The target is 6-carboxy-5,6,7,8-tetrahydropterin synthase from the Bacteroidota/Chlorobiota group.

Target sequence: MIFITRREHFSCSHKLENPDLNLNENKEIFGKCNNFHGHNYYLEVTLTGEVNPKSGYVMDLKKLKEIIHSEILNKIDHQYLNELEMFKGIIPTTENMAMVFWKILKEKIKGDGNPVKLFSIKLYETEKNYVEFRGE

Starting binder sequence: GRRLRLLAERARARVREIAAELGVEVDADAIDLDGLDEGDVSAQLSPDPPTVFLSASRERRDGRPLVRFVLHVAVGDRVVRRSFELEDPDESQ

Backbone model:
């Protein structure tokens, strides 16, 4: 079983807040993250699939880069996440970001006549802290 | 390095100008561009509660190497963004 991974980086700002809760409840849940702040993120997108015998690829990693940039990075890099349509009604925690990215990318990942699927999203909030989402 | 320190010095000057225009207080000395050659960098430029965040990335425009900076300023429940670009000296790396 072959796994291929593309790693990207981006920076954005956000505020973690549940609008259904009062000020004190939000401060208790989110602490300092209830204030405006930003992160340098690393995003790893992992695919699995069968090698296409004509090309020798599961998927061309340059094509995977282009999909990640057009669908995710070009829209979020240097942005304030809370104002973006993709996060409307969604608290932009690292966990929720990973799930949103999964939904977006799952629809775009296709082989060139060979089976290819999205295997995992890893989203690093710091060099040491990450969330991994493998779908349902 | 010397290149990144010079870029940071110029960025501090521009951030101070923008902060003055917006009427906000910033800690421009918190700007540190170490790591810029490896990826985007960022800095929190305000005391608690944090209201000012700077992000920086390397870019090219018409073959010219540049660094694009985006200053994010929280004003009430909105975020105001201001961007500027600096030439990237000694791009030869």
């Amino acid at each position: 079983m072959i796994f291929i991974t593309r790693r990207e980086h981006f920076s954005c700002s956000h505020k973690l807040e549940n609008p259904d809760l009062n000020l004190n409840e939000n401060k208790e849940i989110f602490g300092k993250c209830n204030n405006f702040h930003g992160h340098n993120y690393y995003l790893e997108v992992t695919l699995t699939g069968e090698v296409n015998p004509k090309s020798g690829y599961v998927m061309d990693l340059k094509k995977l880069k282009e999909i990640i940039h057009s669908e995710i990075l070009n829209k979020i890099d240097h942005q304030y996440l809370n104002e973006l349509e993709m996060f409307k009604g969604i608290i932009p925690t690292t966990e929720n970001m990973a799930m949103v990215f999964w939904k977006i990318l799952k629809e775009k990942i296709k082989g060139d006549g060979n089976p290819v699927k999205l295997f995992s999203i890893k989203l690093y909030e710091t060099e040491k802290n990450y969330v991994e989402f493998r779908g349902e | 390095g010397r290149r990144l320190r010079l870029l940071a010095e110029r960025a501090r000057a521009r951030v101070r100008e923008i902060a003055a225009e917006l009427g906000v207080e910033v800690d421009a000395d918190a700007i540190d561009l170490d790591g810029l050659d490896e990826g985007d960098v960022s800095a929190q430029l305000s005391p608690d509660p944090p209201t000012v965040f700077l992000s920086a990335s390397r870019e090219r425009r018409d073959g010219r190497p540049l660094v694009r900076f985006v200053l994010h300023v929280a004003v009430g429940d909105r975020v105001v963004r201001r961007s500027f670009e600096l030439e990237d000296p000694d791009e030869s790396q």

All structures and outcomes here are computed, and none has been confirmed by experiment.

Does binding survive the binder mutation S57A intact?

Result: No, it is predicted to weaken. S57, on the binder's third strand, hydrogen-bonds to target H78. Alanine lacks the hydroxyl for that bond, and the mutant cannot be placed reliably on the target.

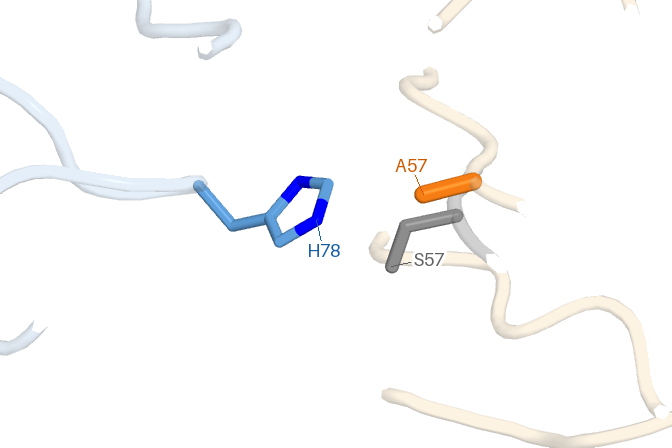
S57A beside target H78, with the old side chain gray, the new one orange and target residues blue. Throughout, dashed lines are the polar contacts of just the one model drawn; the discussion ignores those that don't recur across predictions.

Would the G35F+Q44R mutant outcompete the starting design for the target?

Result: Yes, plausibly by a wide predicted margin. Binder position 35, on the first strand, makes no lasting contact before or after, and position 44, on the second, goes from grazing target H37 to grazing N40.

The pose shifts, however. Binder L36 now packs against target H9, binder E38 forms a salt bridge with target R6, and the backbone of binder A43 bonds to target N40. Binder D40 and S42 give up their hydrogen bonds, but D40 also escapes the like charge of target D77. This rearrangement probably explains the gain, though neither mutation can be credited alone. Both are carried forward.

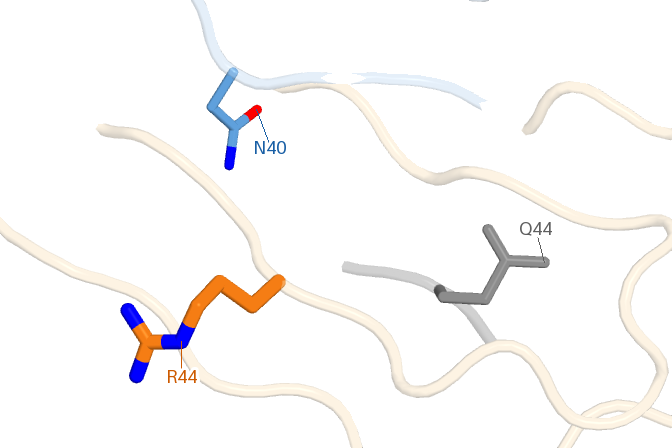
Q44R near target N40, with the old binder overlaid on the new pose.

Does S57A strengthen the hold of this new design on the target?

Result: No, predicted binding gets much weaker. Alanine only brushes target D77 and H78, and binder S55 stops packing against target S11. The serine's hydrogen bond to H78 appears to matter in both poses.

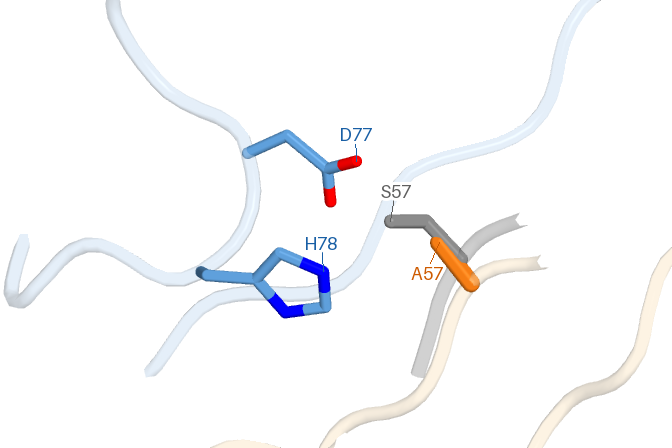
S57A with target D77 and H78.

Is A43M+F53Y a favourable change for binding?

Result: No, it is predicted to be highly unfavourable. Binder A43 supplies the backbone bond to target N40, while F53, on the third strand, rests against target S11, C12, F36, G38 and H39. No reliable pose emerges. Either larger side chain could be hard to accommodate.

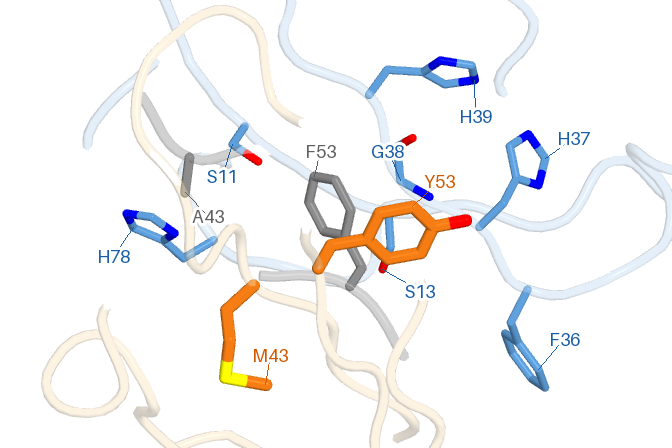
A43M+F53Y with target residues including S11, F36, G38 and H39.

What does P50E+R81N do to binding?

Result: It weakens predicted binding. In a binder loop, E50 gains a hydrogen bond and packing with target N35, where proline only grazed F36. On the fifth strand, R81 had packed against and hydrogen-bonded to target Q79 and formed a salt bridge with E83. Short, neutral asparagine keeps none of this, a loss that may outweigh the gain.

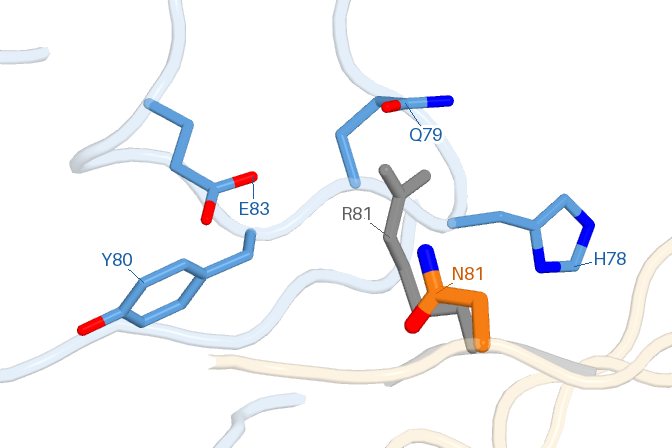
R81N with target H78, Q79, Y80 and E83.

Does binding come through E38P+H72T intact?

Result: No, it is expected to weaken. Proline removes the binder loop's salt bridge to target R6. H72, on the fourth strand, hydrogen-bonds to target S13 and the H78 backbone, and packs against S13, F36, H78 and Q79. The smaller threonine retains only F36. Either loss could be responsible.

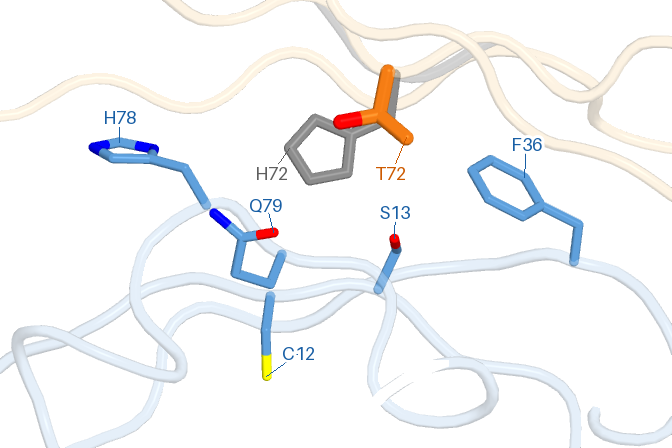
H72T with target C12, S13, F36, H78 and Q79.

Would A43M alone outcompete the best design so far?

Result: No, it is predicted to lose heavily. Again there is no reliable pose, so methionine is damaging even without F53Y. Because A43 binds target N40 through its backbone, the extra bulk may act by disturbing how the binder's second strand sits.

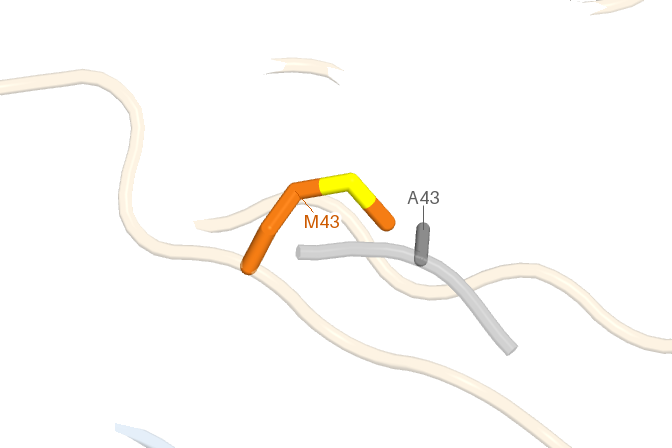
A43M overlaid on the earlier design's pose, with no target residue close enough to draw.

Does R81E tighten the binder's hold on the target?

Result: No, modelled binding gets much weaker. Glutamate loses arginine's contacts with target Q79 and E83 and merely brushes H78. Binder H72 picks up target Y80, but other contacts go, including the backbone bond to target N40. A negative side chain is probably a poor partner for the acidic E83.

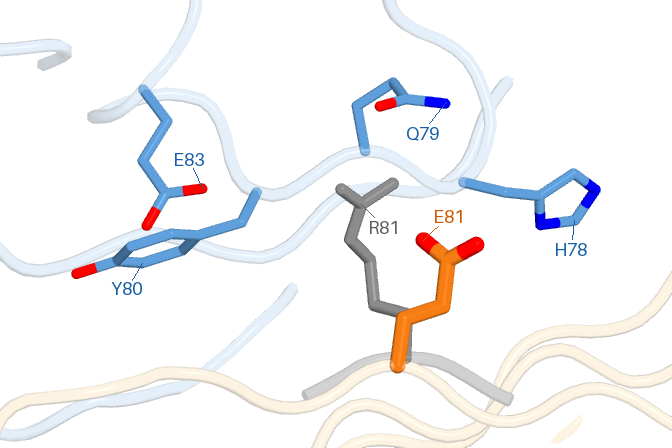
R81E with target H78, Q79, Y80 and E83.

Is D34P favourable for binding?

Result: No, it is computed to be strongly unfavourable. Neither side chain at this first-strand position makes lasting target contact, yet the pose shifts. Binder L36, E38 and A43 lose their contacts, and binder D40 returns to target H9 and the like-charged D77. Proline, with its rigid ring and no backbone NH, may distort the strand.

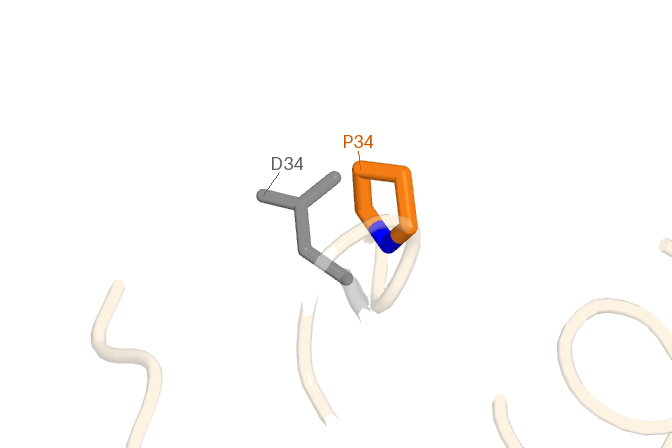
D34P, with the old binder overlaid on the new pose and no target residue close enough to draw.

How does E38G+S57A affect binding?

Result: It greatly weakens predicted binding. The binder loses both its salt bridge to target R6 and the S57 hydrogen bond to target H78. S57A alone was already very costly, so glycine's share is unclear.

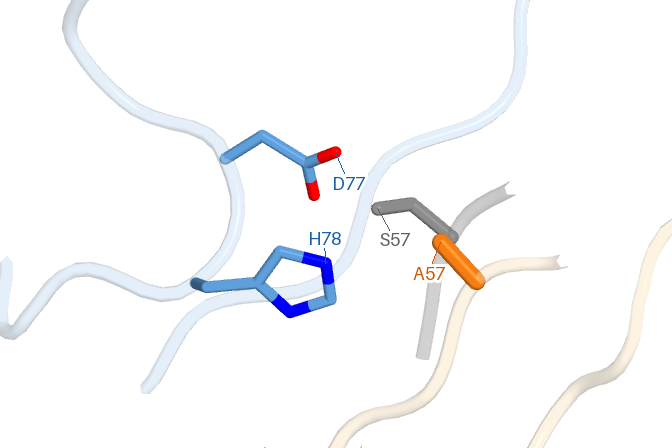
S57A with target D77 and H78.

Does binding survive T51I+A56Y intact?

Result: No, it is predicted to weaken sharply. Binder loop position 51 only grazes target F36 either way. On the third strand, A56 had little contact, whereas tyrosine packs against target H9 and makes a backbone bond to S11. But the pose shifts, and binder L36, E38 and A43 lose their partners. The large ring may displace more than it adds.

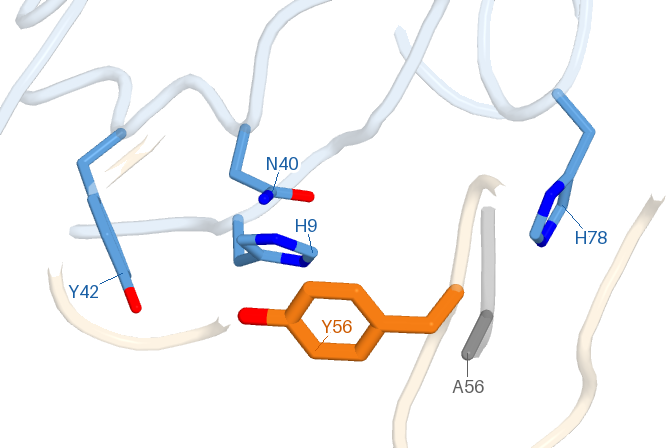
A56Y with target H9, N40, Y42 and H78.

Would the D48Q mutant outcompete the best design so far?

Result: Yes, the prediction suggests it would. Aspartate in this binder loop has no lasting target contact. Glutamine packs against target H37 and hydrogen-bonds to the backbone of target G38, probably helped by its longer reach and an amide that can donate hydrogen bonds. D48Q is carried forward alongside G35F+Q44R.

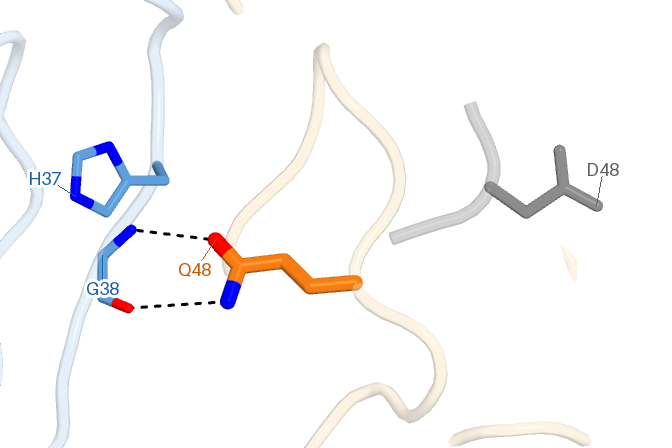
D48Q with target H37 and G38, the old binder overlaid on the new pose.

Does R81H strengthen the binder's grip?

Result: No, predicted binding gets weaker. In this design, R81 bonds to the target's H78 backbone as well as Q79 and E83. Histidine, shorter and mostly uncharged, only skims them, and binder Q48 loses its contacts too. Arginine's reach and charge both seem useful.

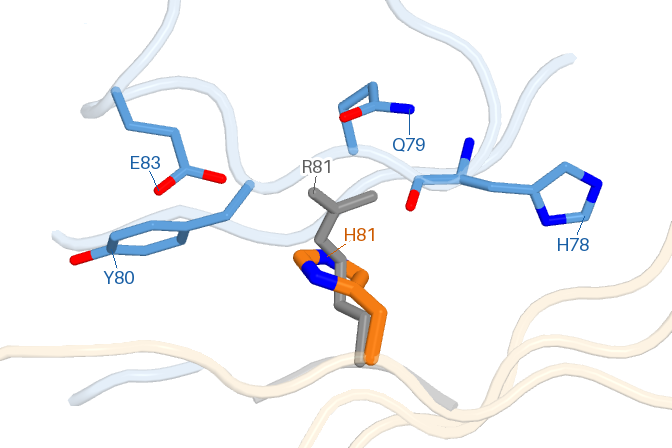
R81H with target H78, Q79, Y80 and E83.

Is E38Y a favourable change?

Result: No, it is predicted to be unfavourable. Uncharged tyrosine cannot form the salt bridge with target R6 and finds no lasting replacement. Binder Q48 also loses target H37 and G38, so the cost may extend beyond the charge pair.

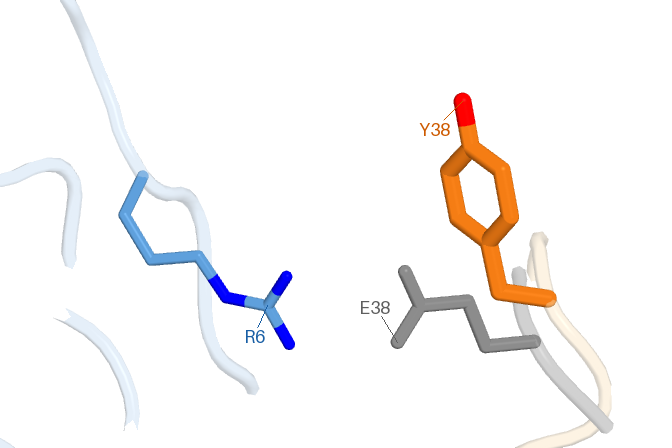
E38Y with target R6.

What does L36E+F53I do to binding?

Result: It severely weakens modelled binding, leaving no reliable pose. Glutamate puts a charge where binder L36 packed against target H9. Branched isoleucine replaces the flat ring that covered target S11, C12, S13, F36, G38 and H39. Losing that broad contact is a plausible cause, but the two effects cannot be separated.

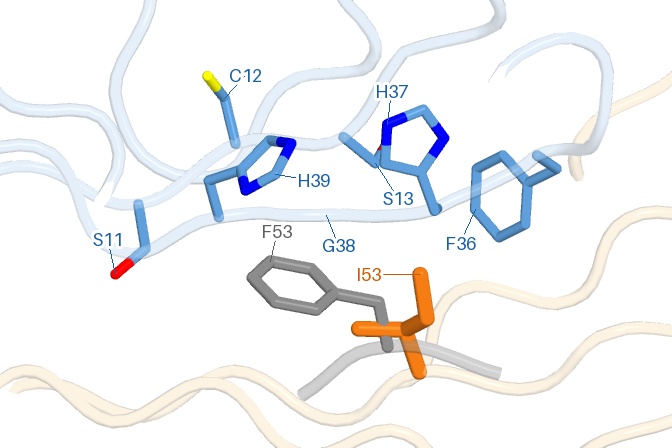
F53I with target S11, C12, S13, F36, H37, G38 and H39.

Does binding survive L36N+A74M intact?

Result: Yes, predicted binding is about the same. Binder N36 trades packing on target H9 for a hydrogen bond to Y42, and M74, on the fourth strand, touches target F36 as alanine did. Binder D40 and S42 gain contacts around target H9 and N40, while the salt bridge to target R6 and binder R81's bond to the H78 backbone disappear. Gains and losses seem to cancel, and neither mutation is kept.

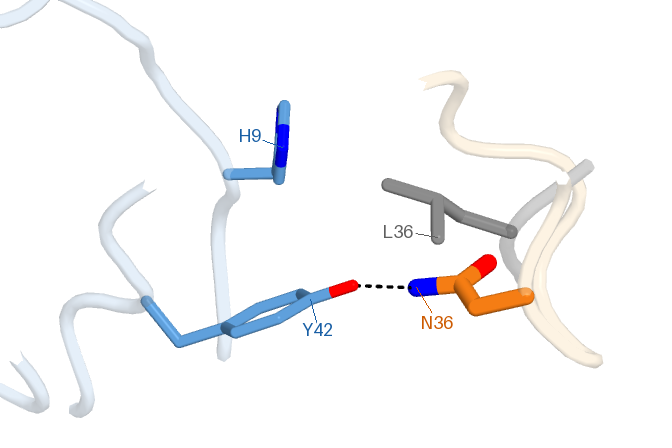
L36N with target H9 and Y42.

Would R68H+A74F outcompete the best design so far?

Result: No, it is expected to lose. Both fourth-strand positions gain contact: binder H68 packs against target H78, which arginine only brushed, and F74 reaches target Y80 as well as F36. However, binder Q48 loses its contacts and S55 leaves target S11. Added packing here may unsettle the fit elsewhere.

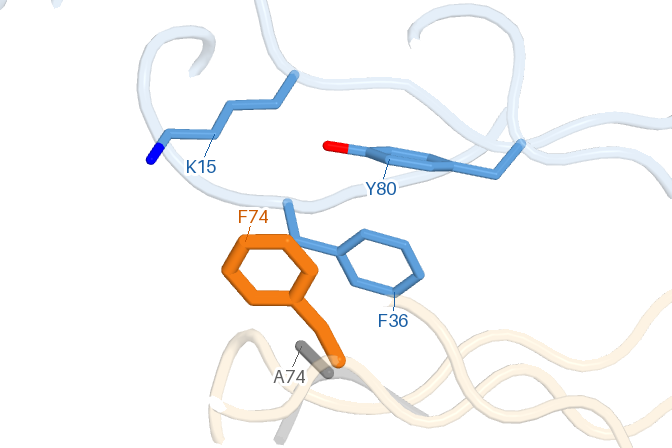
A74F with target K15, F36 and Y80.

Does V79I strengthen the hold on the target?

Result: No, computed binding gets weaker. Both side chains pack from the binder's fifth strand against target F36 and Y80. Binder Q48 stops packing against target H37, but the local contacts do not explain why one extra carbon hurts.

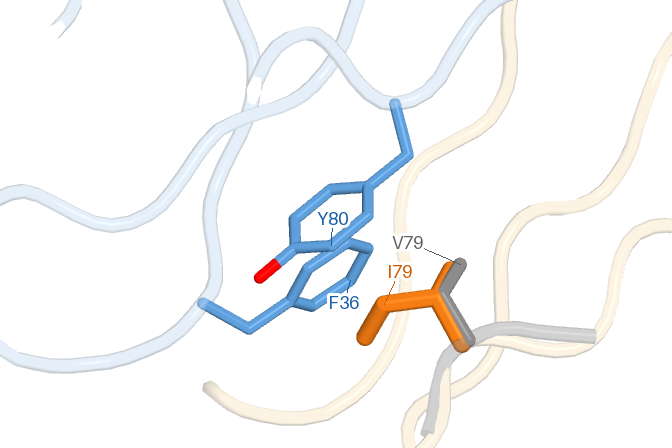
V79I with target F36 and Y80.

Is R44Q+R81V favourable for binding?

Result: No, it is predicted to be very unfavourable. Restored binder Q44 packs against target H37 and bonds to the G38 backbone, while binder Q48 loses H37. Valine abandons arginine's bonds to target H78, Q79 and E83, and the binder's L36 and E38 contacts also go. The outcome fits the other replacements of R81, though R44Q may contribute.

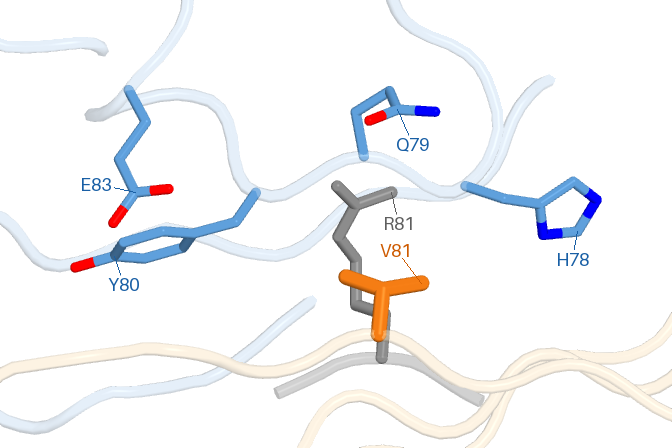
R81V with target H78, Q79, Y80 and E83.

The best design overall carries G35F+Q44R+D48Q. It has a confidently modelled interface and is predicted to bind far better than the start.

Final binder sequence: GRRLRLLAERARARVREIAAELGVEVDADAIDLDFLDEGDVSARLSPQPPTVFLSASRERRDGRPLVRFVLHVAVGDRVVRRSFELEDPDESQ

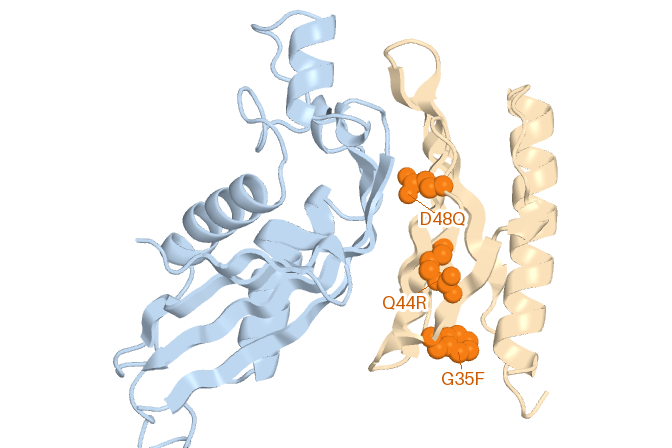
The final complex, with the target pale blue, the binder pale orange and side chains that differ from the start as orange spheres.

The predictions favour precise polar partners for the target's H78, Q79 and E83: a serine hydroxyl at binder position 57 and a long, positive arginine at 81. Binder S55 and H72 add hydrogen bonds to H78, and V70 packs against it. Around target F36, they favour keeping binder F53 and H72, although neither was changed alone, with compact hydrophobic residues at 74 and 79.

Elsewhere, they favour glutamine at binder position 48 for target H37 and G38, and a small alanine at 43, whose backbone meets target N40. Binder L36 against target H9 and E38 against target R6 are useful but appear replaceable when other contacts compensate. F35 and R44 are best kept as a pair.

The predictions argue against proline at binder position 34, bulk at 43 and probably 56, a short or acidic side chain at 81, and poses that put an acid beside target D77. New contacts seem to help only when the existing ones stay in place.